The binder covers a largely hydrophobic patch on a PqqD family protein from Bacteroidaceae, where strand isoleucines and a methionine adjoin a loop and a short helix bearing a phenylalanine. The binder is an antibody Fv, and numbering is sequential along each chain.

Target sequence: MKIKNGFTLHQIGDEHIIMHNGTGNVDFSNIISLNPTATRLWQHVEGTDFNTDTLTDFLTENYEVDAKTAKRDAEQLIKNWLEAGIIE

Starting design: VH: QVQLVQSGAEVKKPGASVKVSCKASGYNFLISVINWMRQAPGQGLEWMGWIFHPQNKATYADKFQGRVTFTLDTSISTAYMELSRLRSDDTAVYYCARLNRRWLAFDYWGQGTLVTVSS VL: DVVMTQSPLSLPVTLGQPASISCRSSQSLLSDKGKNLLHWYLQKPGQSPQLLIYLASKRESGVPDRFSGSGSGTDFTLKISRVEAEDVGVYYCMQSLNSRATFGQGTKLEIK

Backbone model:
């Protein structure tokens, strides 16, 4: 999986959001807010090919979380990003 | 509790301009998409366009292009719609509404602002 | 522009009876995410419009279950299983493809 071209992270006030930087039509359903953990995960995989294990390993290495919970959280995050249409 | 509170009714002469405010509360305005609609007396709803702060972008329906301007003051969580070169057929109730980005529907609406254009 | 056509434009109904409103679009409202971008609003007398149904069939919070939406593509229906006095007003369908909105003409529901 990879982040689709043109989607980037923006800090707006206290929130981090993902949106497309193009000059074309805006699809507001592609704009999502990231919590602090999801923000770090995005920054970790930006510009790379990744999978569920990439995110799971980052979570277990950087947070106090067991592998089962980290995998479940990573799977849910991937599902959310696929549904928003920002990864492929 | 999400709320959109609009400025009061206005009476204008043809050729003037009007600026309607829409103050938001109860959610993060900085990433909001505010849409504007109008409704002439006894008529249906008409979409005028939207404004989106993060990309400094606004879009206008073709009918209003060149006469309407949307702006934001993020420090007071307020959107503005300014309509210039008013005509008598611009008499309407003007509404602001928040776009729900997941549904692409307007989930919260202002109370409406009556603008009357008469000689 | 996407044209939205509602039918009927005037709908007198006896209390407790069902009501049905049709909305037709000039092009498919199915998005590339598989969602029908068609929504229903009610404007009660003297009030702002309020969201009833989003994404063709999903009820907004606080909307009674006597309201239901159905349809896909170009043809959509709003149904009220048993009309109550508080249901009086004008019903609008709206499409939101390509971040641009178009409303139907409205259907005025009245108690006869």
């Amino acid at each position: 999986m990879k982040i689709k071209n043109g989607f980037t992270l923006h800090q707006i006030g206290d929130e981090h959001i993902i949106m497309h930087n193009g000059t074309g039509n805006v699809d507001f359903s592609n704009i999502i807010s990231l919590n602090p953990t999801a923000t770090r995960l995005w920054q970790h995989v930006e510009g790379t090919d990744f999978n569920t294990d990439t995110l799971t390993d980052f979570l277990t290495e950087n947070y106090e979380v067991d592998a089962k919970t980290a995998k479940r959280d990573a799977e849910q995050l991937i599902k959310n990003w696929l549904e928003a249409g920002i990864i492929e | 509790q999400v709320q959109l509170v609009q400025s009061g009714a206005e009476v204008k002469k043809p050729g003037a301009s009007v600026k309607v405010s829409c103050k938001a509360s109860g959610y993060n305005f900085l990433i909001s998409v505010i849409n504007w609609m109008r409704q002439a007396p006894g008529q249906g709803l008409e979409w005028m366009g939207w404004i989106f702060h993060p990309q400094n972008k606004a879009t206008y329906a073709d009918k209003f292009q060149g006469r309407v301007t949307f702006t934001l003051d993020t420090s007071i969580s307020t959107a503005y719609m300014e309509l210039s070169r008013l005509r008598s057929d611009d008499t309407a109730v003007y509404y602001c509404a928040r776009l729900n980005r997941r549904w692409l529907a307007f989930d919260y609406w202002g109370q409406g602002t009556l603008v009357t254009v008469s000689s | 522009d996407v044209v939205m056509t509602q039918s009927p434009l005037s709908l007198p109904v006896t209390l407790g009876q069902p009501a049905s409103i049709s909305c037709r679009s000039s092009q498919s409202l199915l998005s590339d995410k598989g969602k029908n971008l068609l929504h229903w609003y009610l404007q009660k007398p003297g009030q702002s419009p309020q969201l009833l149904i989003y994404l063709a069939s999903k009820r907004e919070s606080g909307v009674p279950d006597r309201f239901s939406g159905s349809g896909s593509g170009t043809d959509f229906t709003l149904k009220i299983s048993r009309v109550e006095a508080e249901d009086v007003g004008v019903y609008y369908c709206m499409q939101s493809l390509n971040s641009r909105a178009t409303f139907g003409q409205g259907t005025k529901l009245e108690i006869k």

All structures and outcomes here come from computation, not from experiment.

At the start, heavy-chain Val33, Trp50, Phe52, Leu99, Arg101 and Leu104 surround target Phe28, together with light-chain Ser99. Other residues of CDR-H1 and CDR-H2 lie across target Ile12, Glu15, Ile17 and Met19, while light-chain Lys33 reaches target Ser29 and Ala84.

The likely effect of heavy-chain Lys57Glu/light-chain Ser99Asn is that binding gets weaker than at the start. Lys57 rests against target Val26, which the shorter glutamate only grazes. Asn99 keeps the serine's hydrogen bond to the target Val26 backbone and its contact with Phe28. Elsewhere, heavy-chain Trp50 loses target Val26, and heavy-chain Leu104 loses target Phe28 and Ser29. Thinner packing along this stretch may account for the decline, and the starting design stays.

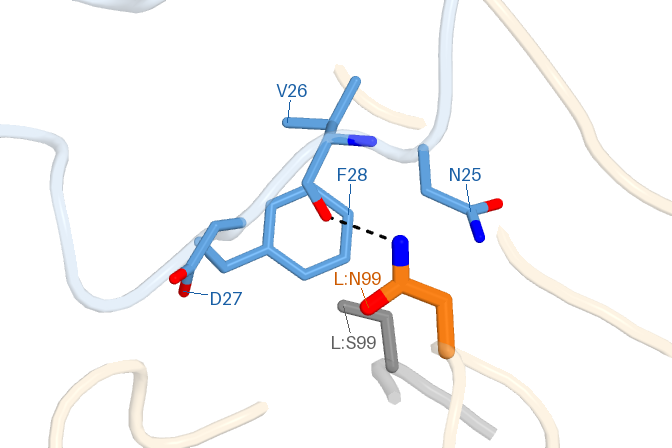
Light-chain Ser99Asn, with the old side chain gray, the new one orange and target Asn25, Val26, Asp27 and Phe28 blue. Dashes in these pictures mark polar contacts in a single prediction; the description keeps to bonds found in a majority of the models.

The binder bearing heavy-chain Asn28Asp/Gln55Ile is predicted to stick to the target less well than the best design so far. Asn28 hydrogen-bonds to target Glu15, whereas aspartate puts a negative charge beside that carboxylate. Ile55 keeps contact with target Met19 and adds His10, but cannot make the glutamine's hydrogen bond to the His20 backbone. Heavy-chain Pro54 also shifts from target Met19 to Ile12, and heavy-chain Lys57 leaves target Val26. Charge repulsion is a plausible cost, though the pair does not isolate it.

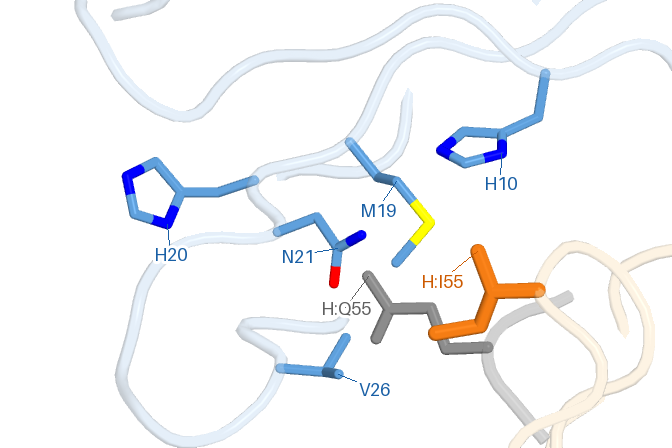
Heavy-chain Gln55Ile with target His10, Met19, His20 and Val26.

For heavy-chain Ile31Gln/light-chain Ser99Thr, predicted affinity is greatly diminished versus the best design so far. The variant cannot be placed reliably on the target, so only the old contacts offer clues. Heavy-chain Ile31 lies against target Ile12 and Ile17, a surface that probably suits a polar amide poorly. Threonine retains a hydroxyl but adds a methyl group where serine meets target Val26 and Phe28.

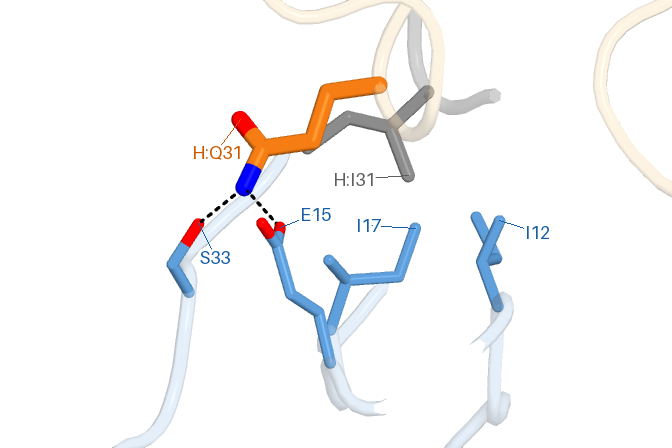
Heavy-chain Ile31Gln with target Ile12, Glu15, Ile17 and Ser33.

The likely effect of heavy-chain Phe52Leu/Pro54Val is that binding gets much weaker. Phe52 spans target Met19, Phe28 and Ile31, and Pro54 also touches Met19. Leucine lacks the broad aromatic face, while valine removes proline's restraint on the CDR-H2 backbone. Either could disturb the fit, but the new complex is too uncertain to show how.

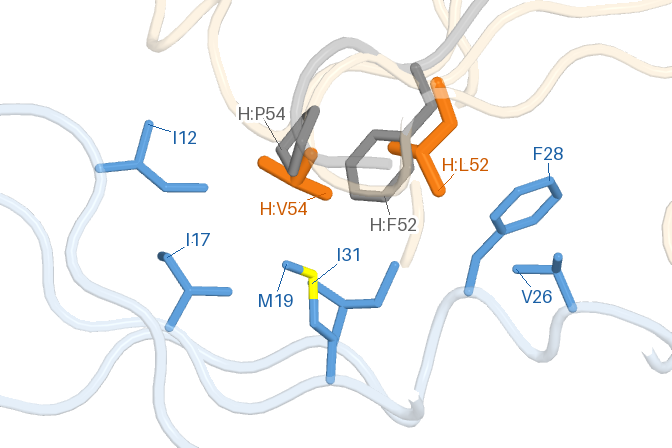
Heavy-chain Phe52Leu/Pro54Val with target residues including Met19, Phe28 and Ile31.

The binder bearing heavy-chain Phe52Lys/Arg101Ala is expected to hold the target far less well than the best design so far. Both original side chains press against target Phe28 and Ile31. Lysine brings a charge to that nonpolar site, and alanine removes most of the arginine's packing surface. These are inferred costs, since no dependable bound arrangement emerges.

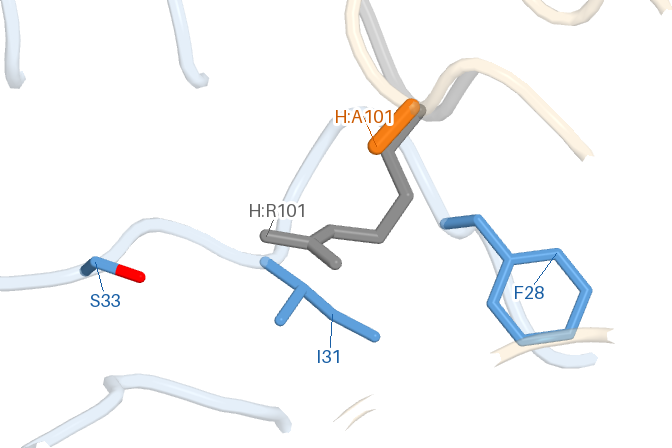
Heavy-chain Arg101Ala, overlaid on the earlier design's pose, with target Phe28, Ile31 and Ser33.

With heavy-chain Leu30Tyr/Trp50Met, computed affinity falls far below that of the best design so far. Leu30 sits against target Ile12, and the Trp50 indole covers target Val26 and Phe28. A slim, flexible methionine probably cannot supply the same wall, and tyrosine may fit poorly beside Ile12. The variant's own contacts remain unresolved.

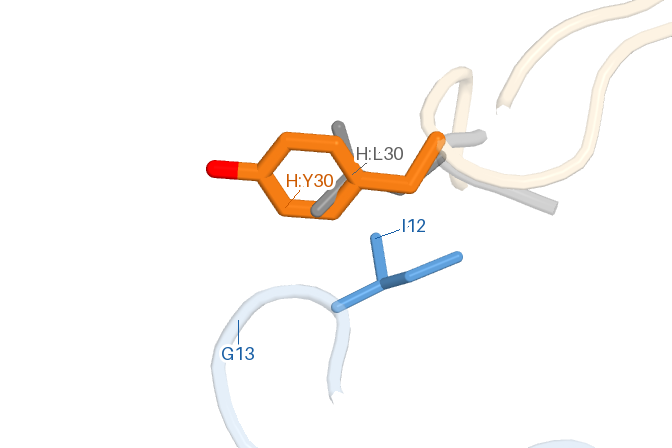
Heavy-chain Leu30Tyr with target Ile12 and Gly13.

The expected effect of heavy-chain Asn28Tyr/Phe52Tyr is much weaker binding. The first replacement puts a large ring in place of the amide that bonds to target Glu15. The second adds a hydroxyl to the ring lying among target Met19, Phe28 and Ile31. Burying a hydroxyl without a partner is generally costly, but with no trustworthy placement of the variant, that is only one possible cause.

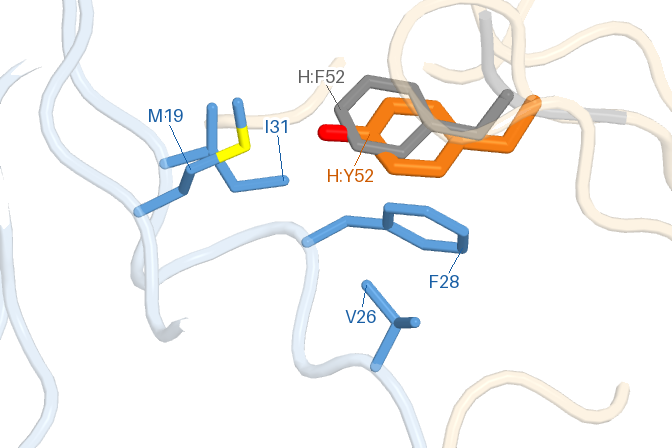
Heavy-chain Phe52Tyr with target Met19, Val26, Phe28 and Ile31.

The binder bearing heavy-chain Val33Met/Pro54Leu is predicted to stick far more weakly than the best design so far. Val33 already contacts target Phe28, and Pro54 contacts target Met19, so larger side chains may crowd these sites despite being hydrophobic. Losing proline may also reshape the loop. How this variant would sit on the target is unclear.

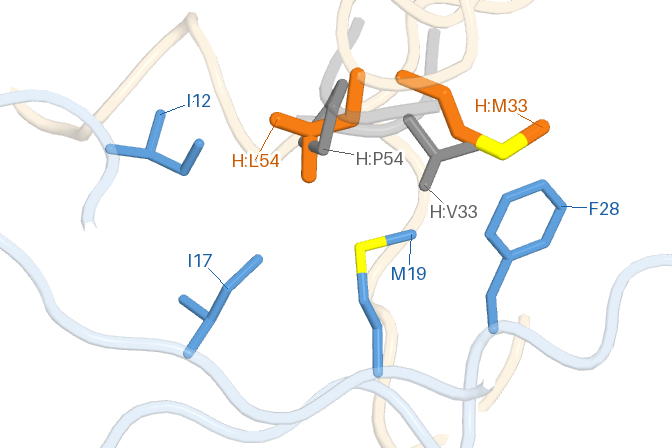
Heavy-chain Val33Met/Pro54Leu with target Ile12, Ile17, Met19 and Phe28.

Status of heavy-chain Phe52Leu/Arg101Ala: predicted affinity sharply diminished versus the best design so far, which is still the starting design. Both replacements trim side chains that cover target Phe28 and Ile31, and again no reliable complex results. Keeping position 52 hydrophobic does not rescue a design with Ala101, although neither replacement is tested alone.

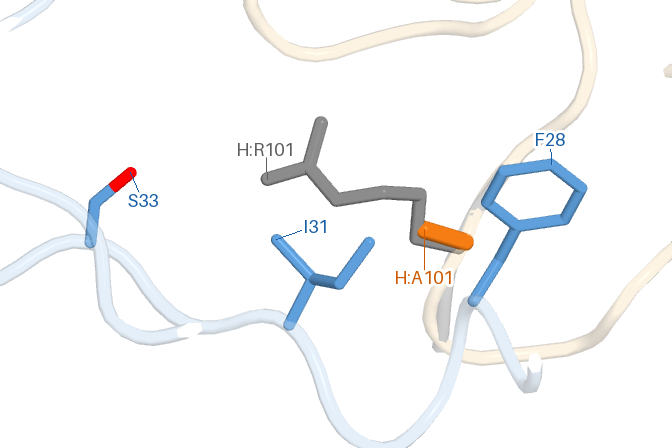
Heavy-chain Arg101Ala near target Phe28, Ile31 and Ser33, superposed on the earlier design's pose.

The likely effect of heavy-chain Val33Ala/Gln55Leu is that binding gets stronger. Alanine still touches target Phe28. Leu55 gives up the hydrogen bond to the target His20 backbone and lies across both Met19 and Val26, a good chemical match. Heavy-chain Arg101 gains a hydrogen bond to the target Ile31 backbone, and heavy-chain Ile31 and Pro54 pick up target Glu15 and Ile12, respectively. In exchange, heavy-chain Phe52 leaves target Met19, and light-chain Lys33 loses its backbone bonds to target Ser29 and Ala84.

Extra room around Phe28 and the leucine's reach to Val26 may both help. The earlier Ile55 variant lacks that reach, but its other replacement clouds the comparison. Ala33 and Leu55 are carried forward.

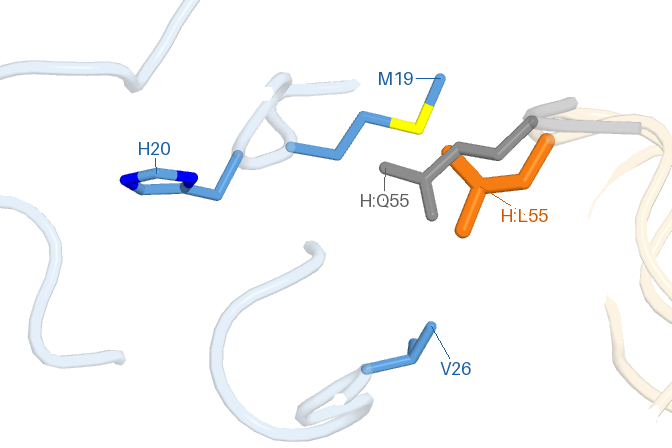
Heavy-chain Gln55Leu with target Met19, His20 and Val26.

The binder bearing heavy-chain Lys57Glu/Arg101Pro is modelled as sticking far less well than the best design so far. Arg101 packs against target Phe28 and Ile31 and hydrogen-bonds to Ser33 and the Ile31 backbone. Proline has no donor for these bonds and merely brushes Phe28 and Ser29. Glu57 again scarcely reaches target Val26. The lost arginine contacts look costly, though both replacements may contribute, and neither is kept.

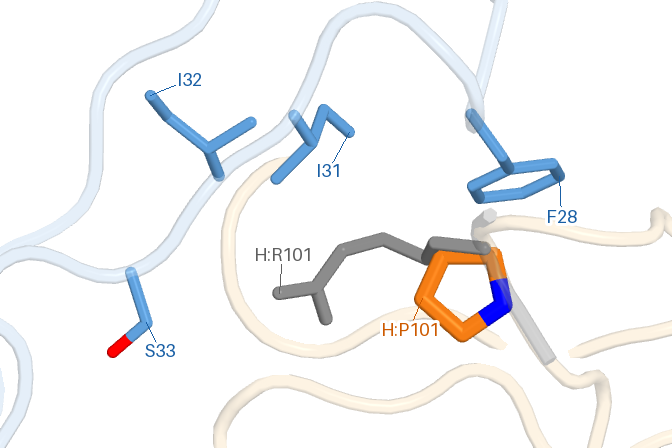
Heavy-chain Arg101Pro with target Phe28, Ile31, Ile32 and Ser33.

For light-chain Asn98Gln/Ser99Asp, predicted affinity improves over the best design so far. Asn98 has no lasting target contact, and glutamine only skims target Asn25. Asp99 preserves the contact with target Phe28 and the bond to the Val26 backbone, and adds packing against Asn25 and Val26. A carboxylate is a good acceptor for a backbone amide, which may distinguish it from the asparagine and threonine tried here in other pairs. Light-chain Lys33 recovers its backbone bonds to target Ser29 and Ala84 but loses a salt bridge with Asp27, and heavy-chain Lys57 comes off target Val26. Both replacements are carried forward.

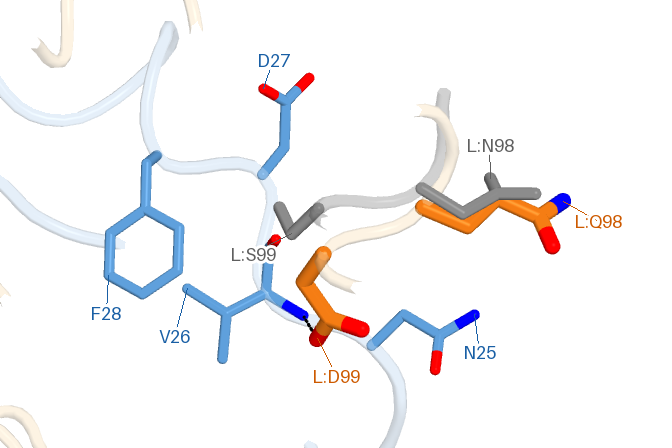
Light-chain Asn98Gln/Ser99Asp with target Asn25, Val26, Asp27 and Phe28.

The expected effect of heavy-chain Asn28Pro/Asn56Asp is that binding gets stronger. By this stage Asn28 hardly meets target Glu15, whereas proline rests against it and may also stiffen CDR-H1. Position 56 makes no consistent target contact before or after, so the contacts do not explain any part it plays. Light-chain Lys33 regains its salt bridge with target Asp27. The pair joins the best design so far.

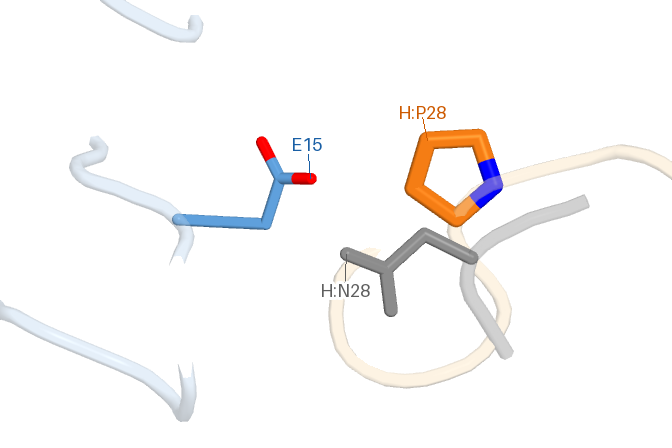
Heavy-chain Asn28Pro with target Glu15.

The binder bearing heavy-chain Leu30Phe/Lys57Val is predicted to hold the target far more weakly than the best design so far. Leu30 is in only glancing contact with target Ile12 and Gly13, while Lys57 now hydrogen-bonds to the target Gly24 backbone. A valine side chain cannot make that bond, and phenylalanine, like the earlier tyrosine, may be too bulky at position 30. The variant's position on the target is too doubtful to check either idea.

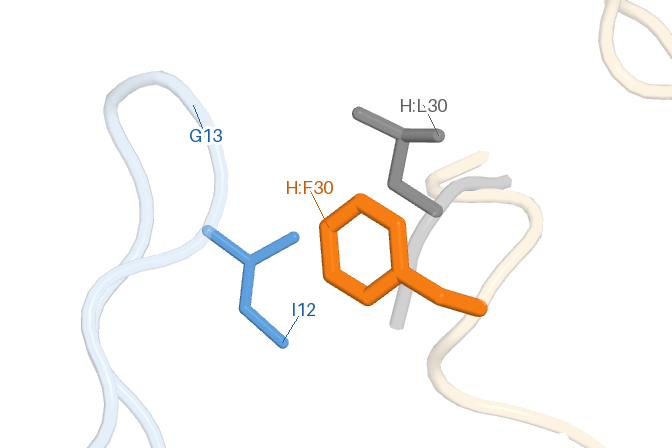
Heavy-chain Leu30Phe with target Ile12 and Gly13.

Status of heavy-chain Pro54Met/Arg101Met: computed affinity greatly diminished versus the best design so far. Pro54 now nestles among target Ile12, Ile17 and Met19, where a long, flexible side chain may fit less neatly. Met101 could mimic the arginine's packing against target Phe28 and Ile31, but not its side-chain hydrogen bonding. No credible bound structure is available to confirm this, and the pair is dropped.

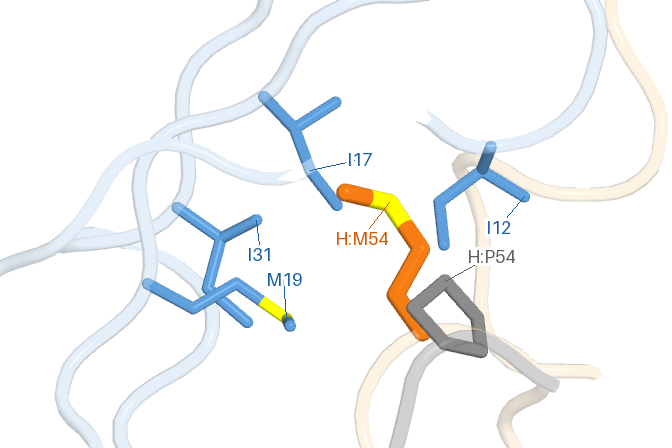
Heavy-chain Pro54Met, overlaid on the earlier design's pose, with target Ile12, Ile17, Met19 and Ile31.

The best design overall carries heavy-chain Asn28Pro/Val33Ala/Gln55Leu/Asn56Asp and light-chain Asn98Gln/Ser99Asp. It is predicted to bind far better than the starting design, and its interface is modelled with confidence.

Final design: VH: QVQLVQSGAEVKKPGASVKVSCKASGYPFLISAINWMRQAPGQGLEWMGWIFHPLDKATYADKFQGRVTFTLDTSISTAYMELSRLRSDDTAVYYCARLNRRWLAFDYWGQGTLVTVSS VL: DVVMTQSPLSLPVTLGQPASISCRSSQSLLSDKGKNLLHWYLQKPGQSPQLLIYLASKRESGVPDRFSGSGSGTDFTLKISRVEAEDVGVYYCMQSLQDRATFGQGTKLEIK

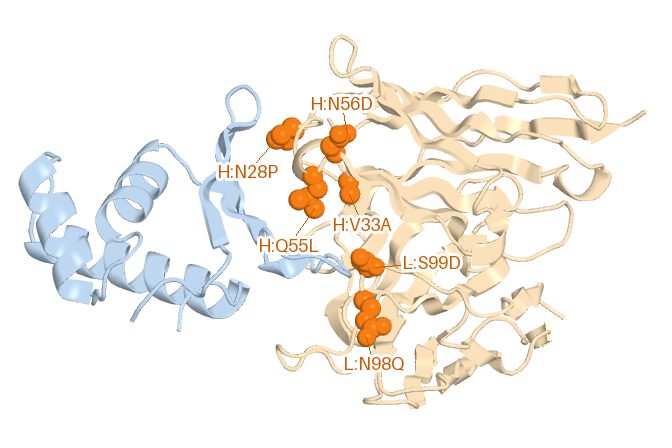
The whole final complex, with the target pale blue, the binder pale orange and the side chains that differ from the start as orange spheres.

Against this target, the predictions favor a binder that encloses target Phe28. On the heavy chain, that means aromatic Trp50 and Phe52, a small residue at 33, leucines at 99 and 104, and Arg101, which both packs and bonds to the target Ile31 backbone. Over target Ile12, Glu15, Ile17 and Met19, they favor nonpolar heavy-chain Pro28, Ile31 and Pro54, with Leu55 extending to target Val26. Polar residues suit the rim: heavy-chain Lys57 and light-chain Asp99 bond to the target backbone at Gly24 and Val26, respectively, and light-chain Lys33 pairs with target Asp27.

The predictions disfavor variants that replace heavy-chain Trp50, Phe52, Pro54, Lys57 or Arg101. The same goes for heavy chains with an acid at 28, an aromatic ring at 30, a polar residue at 31 or a longer side chain at 33. Because every replacement is tested with a partner, these single-position preferences remain inferences.